Antibody variants against a bacterial helix-turn-helix protein

The surface covered on the target, a bacterial helix-turn-helix protein or domain, had two neighboring parts. One was a loop bearing proline, tyrosine and lysine, with its flanking helices. The other was a stretch of helix and loop where acidic side chains lay among hydrophobic ones. The binder was an antibody Fv.

Target sequence: MLISHIGDLIKKSPYKREYIQDYMGVSRNTLSSWCSGKHSPKMEDAHKLADLLEVSIDDLYTYKREE

Starting design: VH: QVQLVQSGAEVKKPGASVKVSCKASGYTFTSYFIHWVRQAPGQGLEWMGRISPDTGITKYAPRLQDRVTMTRDTSTSTVYMELSSLRSEDTAVYYCARNDLFEGLDYWGQGTTVTVSS VL: DVVMTQSPLSLPVTLGQPASISCKSSQSLDDYFSYKPVHWFQQRPGQSPRRLIYKASERASGVPDRFSGSGSGTDFTLKISRVEAEDVGVYYCMQRGPDLSTFGQGTRLEIK

Structure prediction before any mutation:
Amino acid sequence: MLISHIGDLIKKSPYKREYIQDYMGVSRNTLSSWCSGKHSPKMEDAHKLADLLEVSIDDLYTYKREE
Amino acid sequence: QVQLVQSGAEVKKPGASVKVSCKASGYTFTSYFIHWVRQAPGQGLEWMGRISPDTGITKYAPRLQDRVTMTRDTSTSTVYMELSSLRSEDTAVYYCARNDLFEGLDYWGQGTTVTVSS
Amino acid sequence: DVVMTQSPLSLPVTLGQPASISCKSSQSLDDYFSYKPVHWFQQRPGQSPRRLIYKASERASGVPDRFSGSGSGTDFTLKISRVEAEDVGVYYCMQRGPDLSTFGQGTRLEIK
């Protein structure tokens, strides 16, 4: 099970969400789906987002085994 | 505790290259970007660029992008800054600093003096 | 690119008196940012810079409460309510951007 931290990281960052949408070239709905974990960014977008926020790729998600 | 420990002072001739190291400890090395900042004698701080220790992806100040290269070695938790085609105006103290997403450049290395003279 | 302009560049102050340092950005940060990524650093003689203020107004850990920061839009201010001898040094503002970071020129504070 993949737990998204993107929403929390964006909230902590200085960037407005609409700036991140413009920077990433994605819609509001796409960004919201990344924040909620409903959908994941492709690897290229994940790297671009982590670079903008100056965090590790691994900080975007936690993988948890389902028990 | 967080520490950034840099390599020792260097004396170089014009046209040479210098490679400064910055060894990190006390935190997860790949989780924080490292920025490089230099300070010529009697001058202010000049941002040089930054590197992701996780991916190796860099951004450089436009004035320096043709001469600066930043790399890292995750096995030793070390970041490197190499400046080529040295000129006398590159004489400076070079700092590495850790960027915290929330708090900015929160920890700084001790600085490395590079002297470029003929 | 954003340019950060500090004033004054030299600030002689009598011990115990207040000090104020201005930093102005060449463009407003409000369109891009939810909060101001403007930070202040102190560099004592012979030392590495140390962070004083982050996010324009938040004191870093271990920084005395006589230091305060404020500002919005293009205008930012660092204040020292009562200057002490240990405050001698150079103060820098810095703005962090998505691509580049920029320092002000520095303000040298000294006791007169």

All structures and binding effects described here were computed, and none was measured in an experiment. Binder residues carry H: or L: for the heavy or light chain, numbered sequentially along each, and target residues have no prefix.

At the start, CDR-L1 ran along the target from K12 to Y19. The heavy chain covered D51 to I57, and H:H35, H:N99 and L:R96 converged on E54. Each trial applied swaps to the working design, the best one so far.

Trial 1 made the swaps L:F33L and L:Y35K in CDR-L1. L:F33 had rested against P14 and Y15, while L:Y35 had touched S13 and P14 and hydrogen-bonded to the K12 backbone. Predicted affinity decreased, and the pair was dropped. The leucine lay against Y15 and Y19, and the lysine touched P14 and bonded to the K11 backbone. L:Y32 lost its backbone bond to K16 and L:P37 left P14, suggesting that the loop had shifted, though either swap could have been responsible.

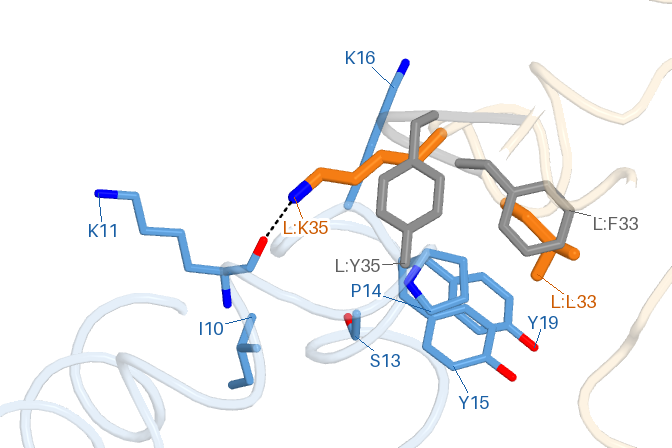
L:Y35K and L:F33L near K11, P14, Y15 and Y19, with old side chains gray, new ones orange and target residues blue. Throughout, dashed lines are the polar contacts of just the one model drawn; the text follows the consensus of the predictions, so the two can differ.

Trial 2 combined H:H35D, at a CDR-H1 histidine that had hydrogen-bonded to E54, with L:Y35V, at the tyrosine spanning K12 to P14. Predicted affinity stayed about level, and neither was kept. The aspartate made no lasting contact and the valine touched only P14. The salt bridge from H:R50 to D51 and some packing disappeared, but H:S31 bonded to D59 and H:L101 reached P14 and Y15, perhaps offsetting the losses.

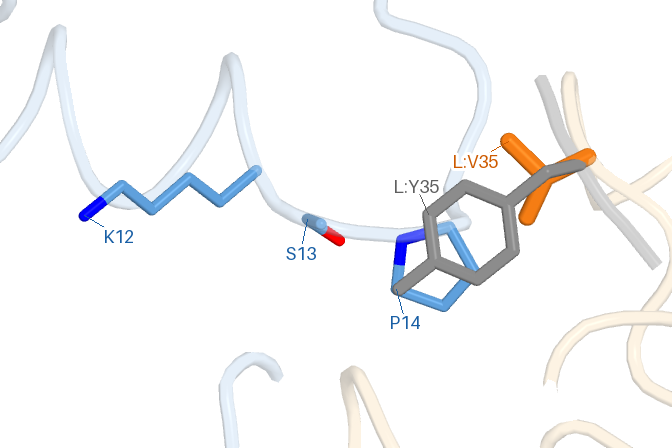
L:Y35V beside K12, S13 and P14.

Trial 3 brought together H:D54I, H:T55H, L:S34I and L:R96W. In CDR-H2, H:D54 had touched S56 and bonded to the I57 backbone, and H:T55 had grazed H47. L:S34 had shared a backbone hydrogen bond with P14, and L:R96 in CDR-L3 had formed a salt bridge with E54. The set was expected to reduce affinity sharply and was discarded. The binder could not be placed reliably. Putting bulky hydrophobic groups opposite polar partners was a plausible cause, but no single swap could be blamed.

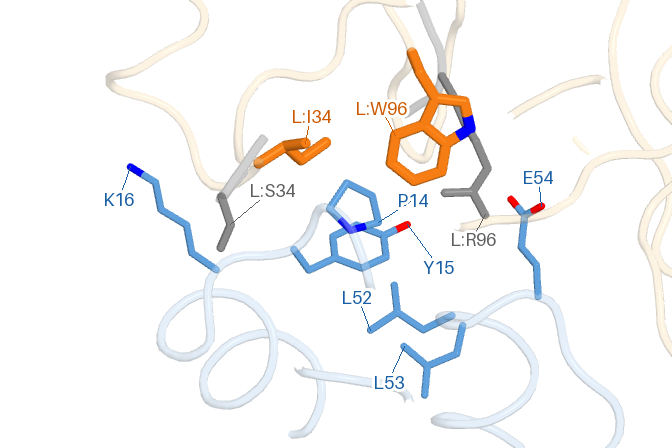
L:R96W and L:S34I with target residues P14 to K16 and L52 to E54.

In trial 4, H:D54N replaced the aspartate at S56 and I57, and L:F33I replaced the ring on P14 and Y15. Predicted affinity fell, so the working design stood. The isoleucine kept the same partners, but the asparagine only brushed S56 and I57. H:H35 also lost its bond to E54, and packing on V55 and S13 thinned. A looser heavy chain, the missing ring or both may have mattered.

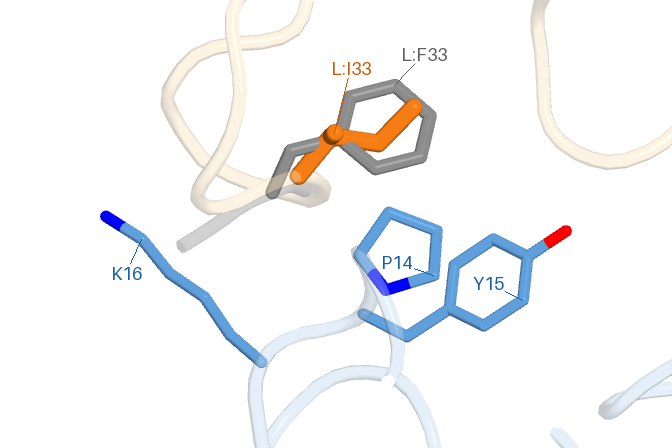
L:F33I next to P14, Y15 and K16.

Trial 5 tested L:Y35Q alone, removing the tyrosine that bonded to K12 and covered S13 and P14. There was little change in predicted affinity, and the swap was not adopted. The glutamine touched P14 and made a backbone-to-backbone bond with it, while H:L101 gained P14 and H:F33 lost V55. The tyrosine's ring and its bond to K12 thus appeared replaceable.

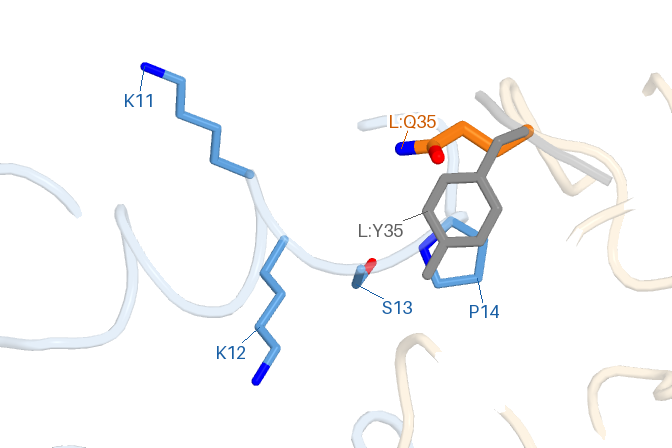
L:Y35Q alongside target residues K11 to P14.

Trial 6 paired L:S34D with L:G97I. The serine had bonded to P14 through its backbone, and the CDR-L3 glycine had scarcely reached Y15. Affinity was expected to remain similar, and both were left behind. The aspartate kept the backbone bond, which needs no particular side chain, and touched K16, possibly making up for the bond that L:D30 lost to that lysine. The isoleucine found no stable partner.

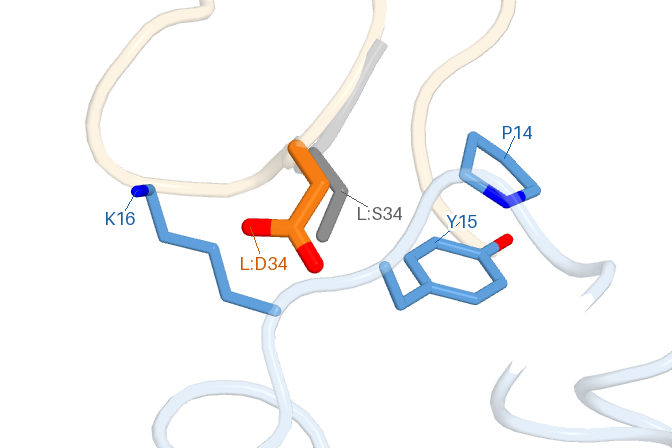
L:S34D beside P14, Y15 and K16.

Trial 7 introduced H:F33R, L:Y32E, L:F33Y and L:V38L. H:F33 in CDR-H1 had lain across D51, E54 and V55. L:Y32 had touched Y19 and shared a backbone bond with K16, L:F33 had covered P14 and Y15, and L:V38 had made no regular contact. Predicted affinity decreased, and the set was rejected. No dependable structure emerged. Losing the rings at H:33 and L:32 may have cost packing, but the effects could not be separated.

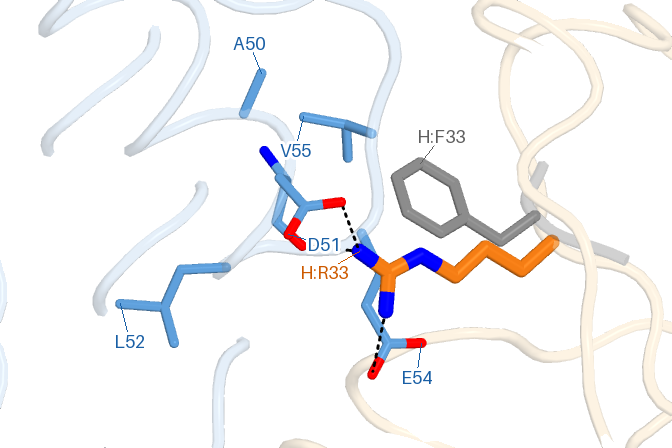
H:F33R among A50, D51, L52, E54 and V55.

Trial 8 made only L:Y32W, at the tyrosine that leaned on Y19 and bonded to the K16 backbone. Predicted affinity was essentially unchanged, so tyrosine stayed. Tryptophan reproduced both interactions, and its larger ring apparently found nothing more to use.

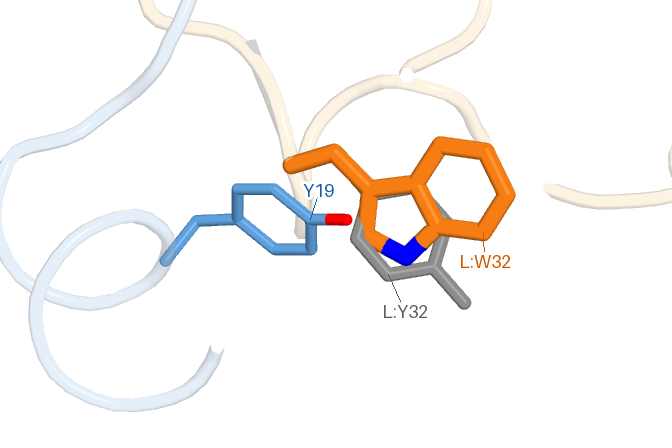
L:Y32W next to Y19.

In trial 9, H:F33L exchanged the ring over D51, E54 and V55 for a branched aliphatic side chain. This was expected to reduce affinity and was not kept. The complex could not be modelled with confidence, but the isolated swap suggested that hydrophobicity alone was insufficient here. A broad, flat ring probably fitted the surface better.

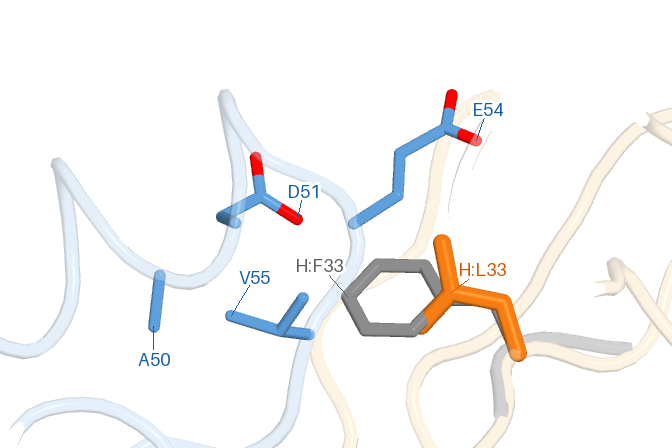
H:F33L with A50, D51, E54 and V55.

Trial 10, H:F33Y, added a hydroxyl to that same ring on D51, E54 and V55. Predicted affinity held steady, and phenylalanine remained. The tyrosine still covered E54 and V55 and now hydrogen-bonded to D51, while L:P98 lost contact with Y15. Preserving the ring seemed to be what counted, with no net benefit from the new bond.

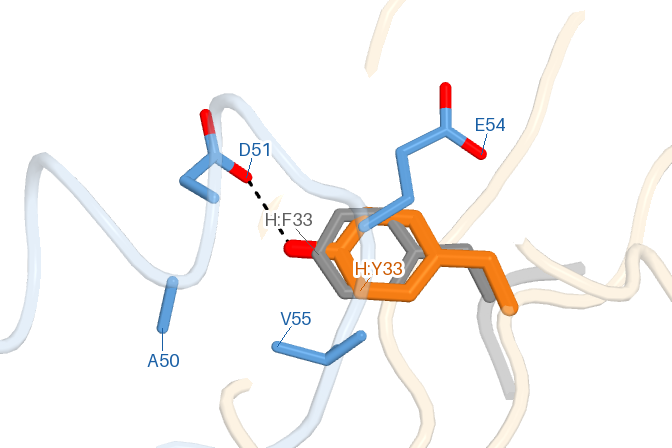
H:F33Y facing A50, D51, E54 and V55.

Trial 11 joined H:S31K with L:F33Y. The CDR-H1 serine had only skimmed E54, V55, S56 and D59, and the phenylalanine had sat on P14 and Y15. Predicted affinity increased, and both swaps entered the working design. The lysine formed a salt bridge with D59, the tyrosine retained P14 and Y15, and H:L101 gained V55. A long, positive side chain reaching a carboxylate was the likelier explanation, although neither swap was tested alone.

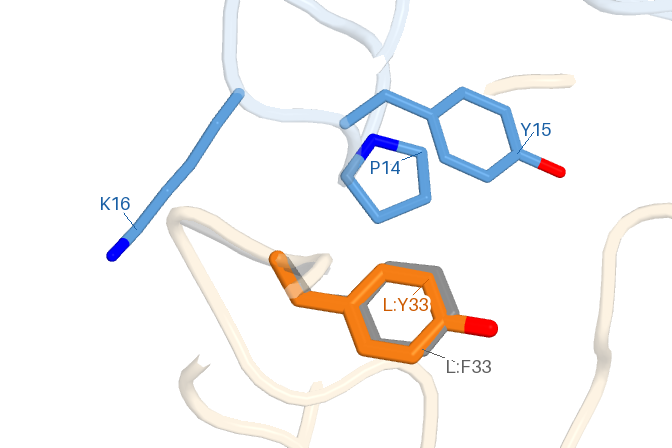
L:F33Y against P14, Y15 and K16.

Trial 12 applied L:Y33L to that new tyrosine on P14 and Y15, and L:S34N to the serine bonded to the P14 backbone. A decrease in predicted affinity followed, and the pair was set aside. Leucine kept both partners, and asparagine kept the backbone bond while adding a bond to the Y15 backbone and contact with K16. These contacts did not explain the decline, though it matched the earlier trials with an aliphatic residue at L:33.

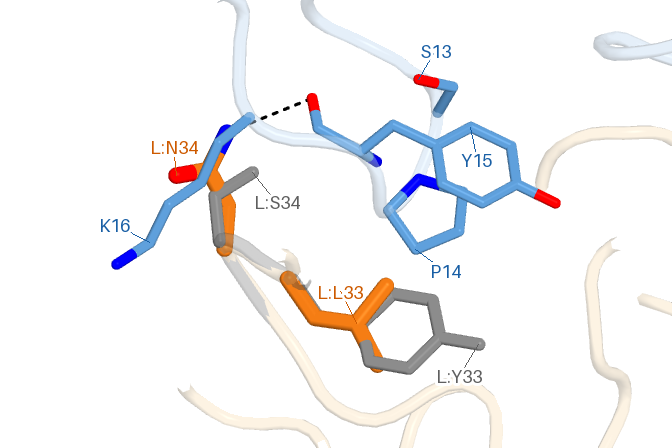
L:S34N and L:Y33L along target residues S13 to K16.

Trial 13 comprised H:L101Q, H:D106A, L:S34N and L:K36P. In CDR-H3, H:L101 had touched S13, L53 and V55. L:S34 had its backbone bond to P14, while H:D106 and L:K36 had no persistent target contact. Together the swaps were expected to enhance affinity, and all were carried forward. The glutamine only grazed E54 and V55, but neighboring H:F102 settled onto S13, P14 and L53. The asparagine again added Y15 and K16, the alanine and proline made no stable contact, and L:Y35 lost its packing against K12. A rearrangement of CDR-H3 that brought a ring between the two parts of the site may have helped, but no individual swap could be credited.

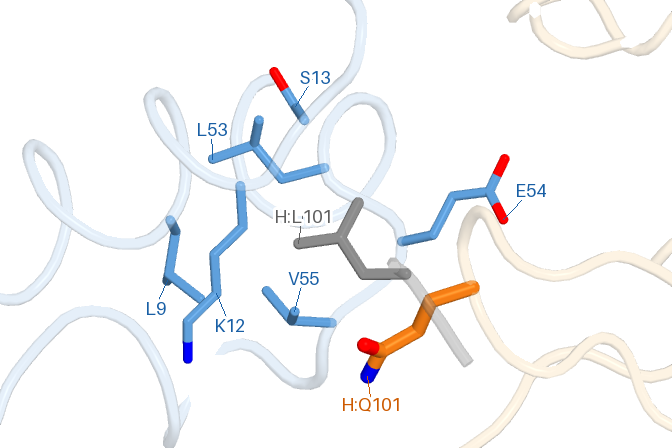
H:L101Q amid L9, K12, S13, L53, E54 and V55.

Trial 14 made H:N99D, at a CDR-H3 asparagine that had hydrogen-bonded to E54. Predicted affinity hardly moved, and asparagine was retained. The aspartate put a negative charge close to E54, the H:K31 salt bridge was lost, and H:D54 left S56 and I57. Meanwhile H:I57 met D51 and H:Q101 bonded to the E54 backbone. Those gains may have compensated, though the contacts did not fully account for the tolerance.

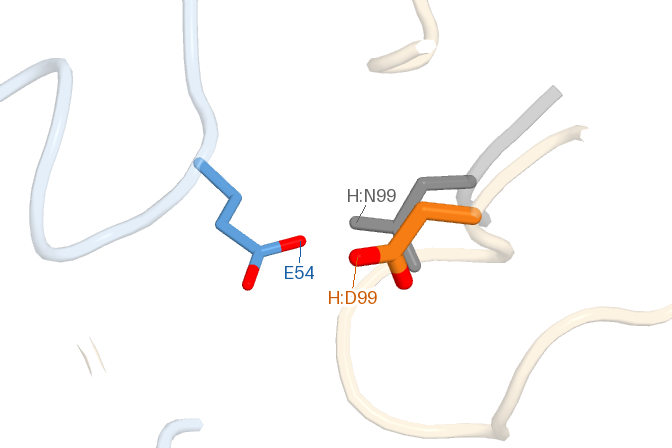
H:N99D beside E54.

Trial 15 coupled L:Y35M with L:R96H. The tyrosine had bonded to K12 and touched S13 and P14, and the arginine had been salt-bridged to E54. No appreciable change in affinity was predicted, and neither was adopted. Methionine touched only P14, while histidine lay against E54 and hydrogen-bonded to it, and H:Q101 bonded to the E54 backbone. Hydrogen bonding could apparently stand in for the salt bridge.

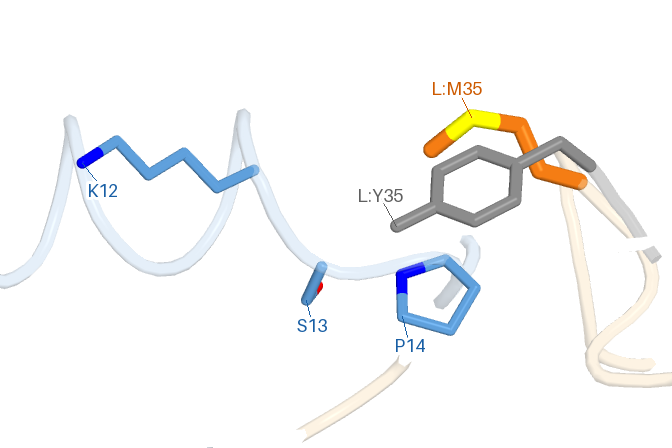
L:Y35M near K12, S13 and P14.

In trial 16, H:F33V replaced the ring that by then rested on D51 and E54. Predicted affinity went down, and phenylalanine stayed. Valine made no sustained contact with the target, and H:D54 lost its packing on S56. Valine was probably too short to reach, and like leucine it lacked a flat aromatic face.

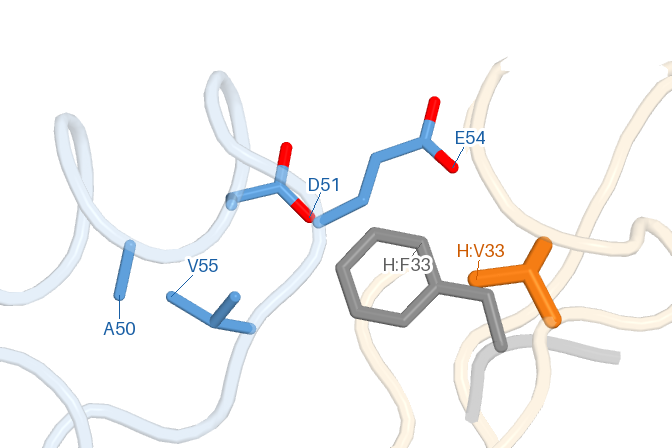
H:F33V opposite A50, D51, E54 and V55.

Trial 17 made L:D31E, lengthening a CDR-L1 aspartate that had lightly touched K16. The swap was expected to enhance affinity and joined the working design. The glutamate itself still only brushed K16. Elsewhere, H:R50 bonded to the D51 backbone, H:I57 touched D51 and H:Q101 bonded to D59, while L:P98 lost Y23. Local contacts did not explain the gain, which may have come from a small shift in how the whole binder sat.

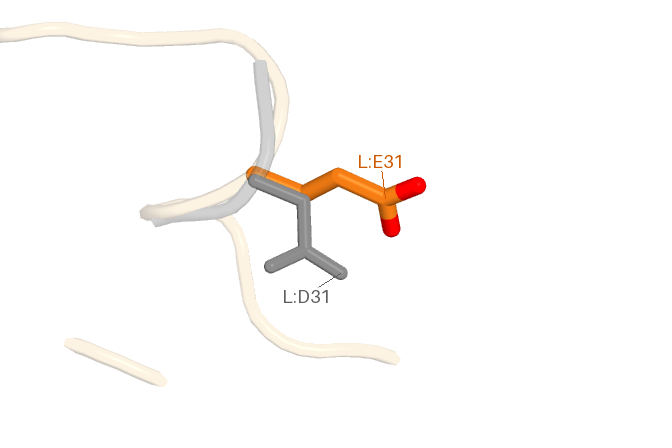
L:D31E, with no target residue near enough to be drawn.

The best design overall was the one from trial 17, carrying H:S31K, H:L101Q, H:D106A, L:D31E, L:F33Y, L:S34N and L:K36P. Its predicted affinity was far higher than that of the starting design, and its interface was modelled with confidence.

Final design: VH: QVQLVQSGAEVKKPGASVKVSCKASGYTFTKYFIHWVRQAPGQGLEWMGRISPDTGITKYAPRLQDRVTMTRDTSTSTVYMELSSLRSEDTAVYYCARNDQFEGLAYWGQGTTVTVSS VL: DVVMTQSPLSLPVTLGQPASISCKSSQSLDEYYNYPPVHWFQQRPGQSPRRLIYKASERASGVPDRFSGSGSGTDFTLKISRVEAEDVGVYYCMQRGPDLSTFGQGTRLEIK

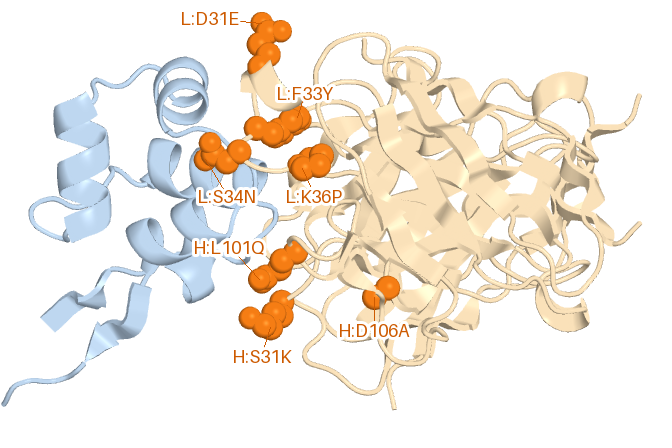
The whole final complex, with the target pale blue, the binder pale orange and side chains that differ from the start as orange spheres.

On the acidic part of the target, the predictions favored an aromatic ring at H:33, either phenylalanine or tyrosine, surrounded by positive and hydrogen-bonding side chains. In the final model H:K31 and H:Q101 met D59, H:R50 and H:K59 paired with D51, and H:D54 held the I57 backbone. E54 was engaged by H:H35, H:R50, H:N99 and L:R96, a network that tolerated some substitution. Between the two parts, H:F102 covered P14 and L53.

On the target's loop, the predictions favored an aromatic residue at L:33 over P14 and Y15, although that evidence came only from combined swaps. Backbone hydrogen bonds from L:32 to K16 and from L:34 to P14 ran beside it. Tyrosine or tryptophan served at L:32, glutamate was preferred to aspartate at L:31, and L:35 accepted glutamine and, in combinations, valine or methionine. The clearest thing to avoid was a non-aromatic residue at H:33, followed by an aliphatic one at L:33 and the simultaneous replacement of several polar contacts with bulky hydrophobic side chains.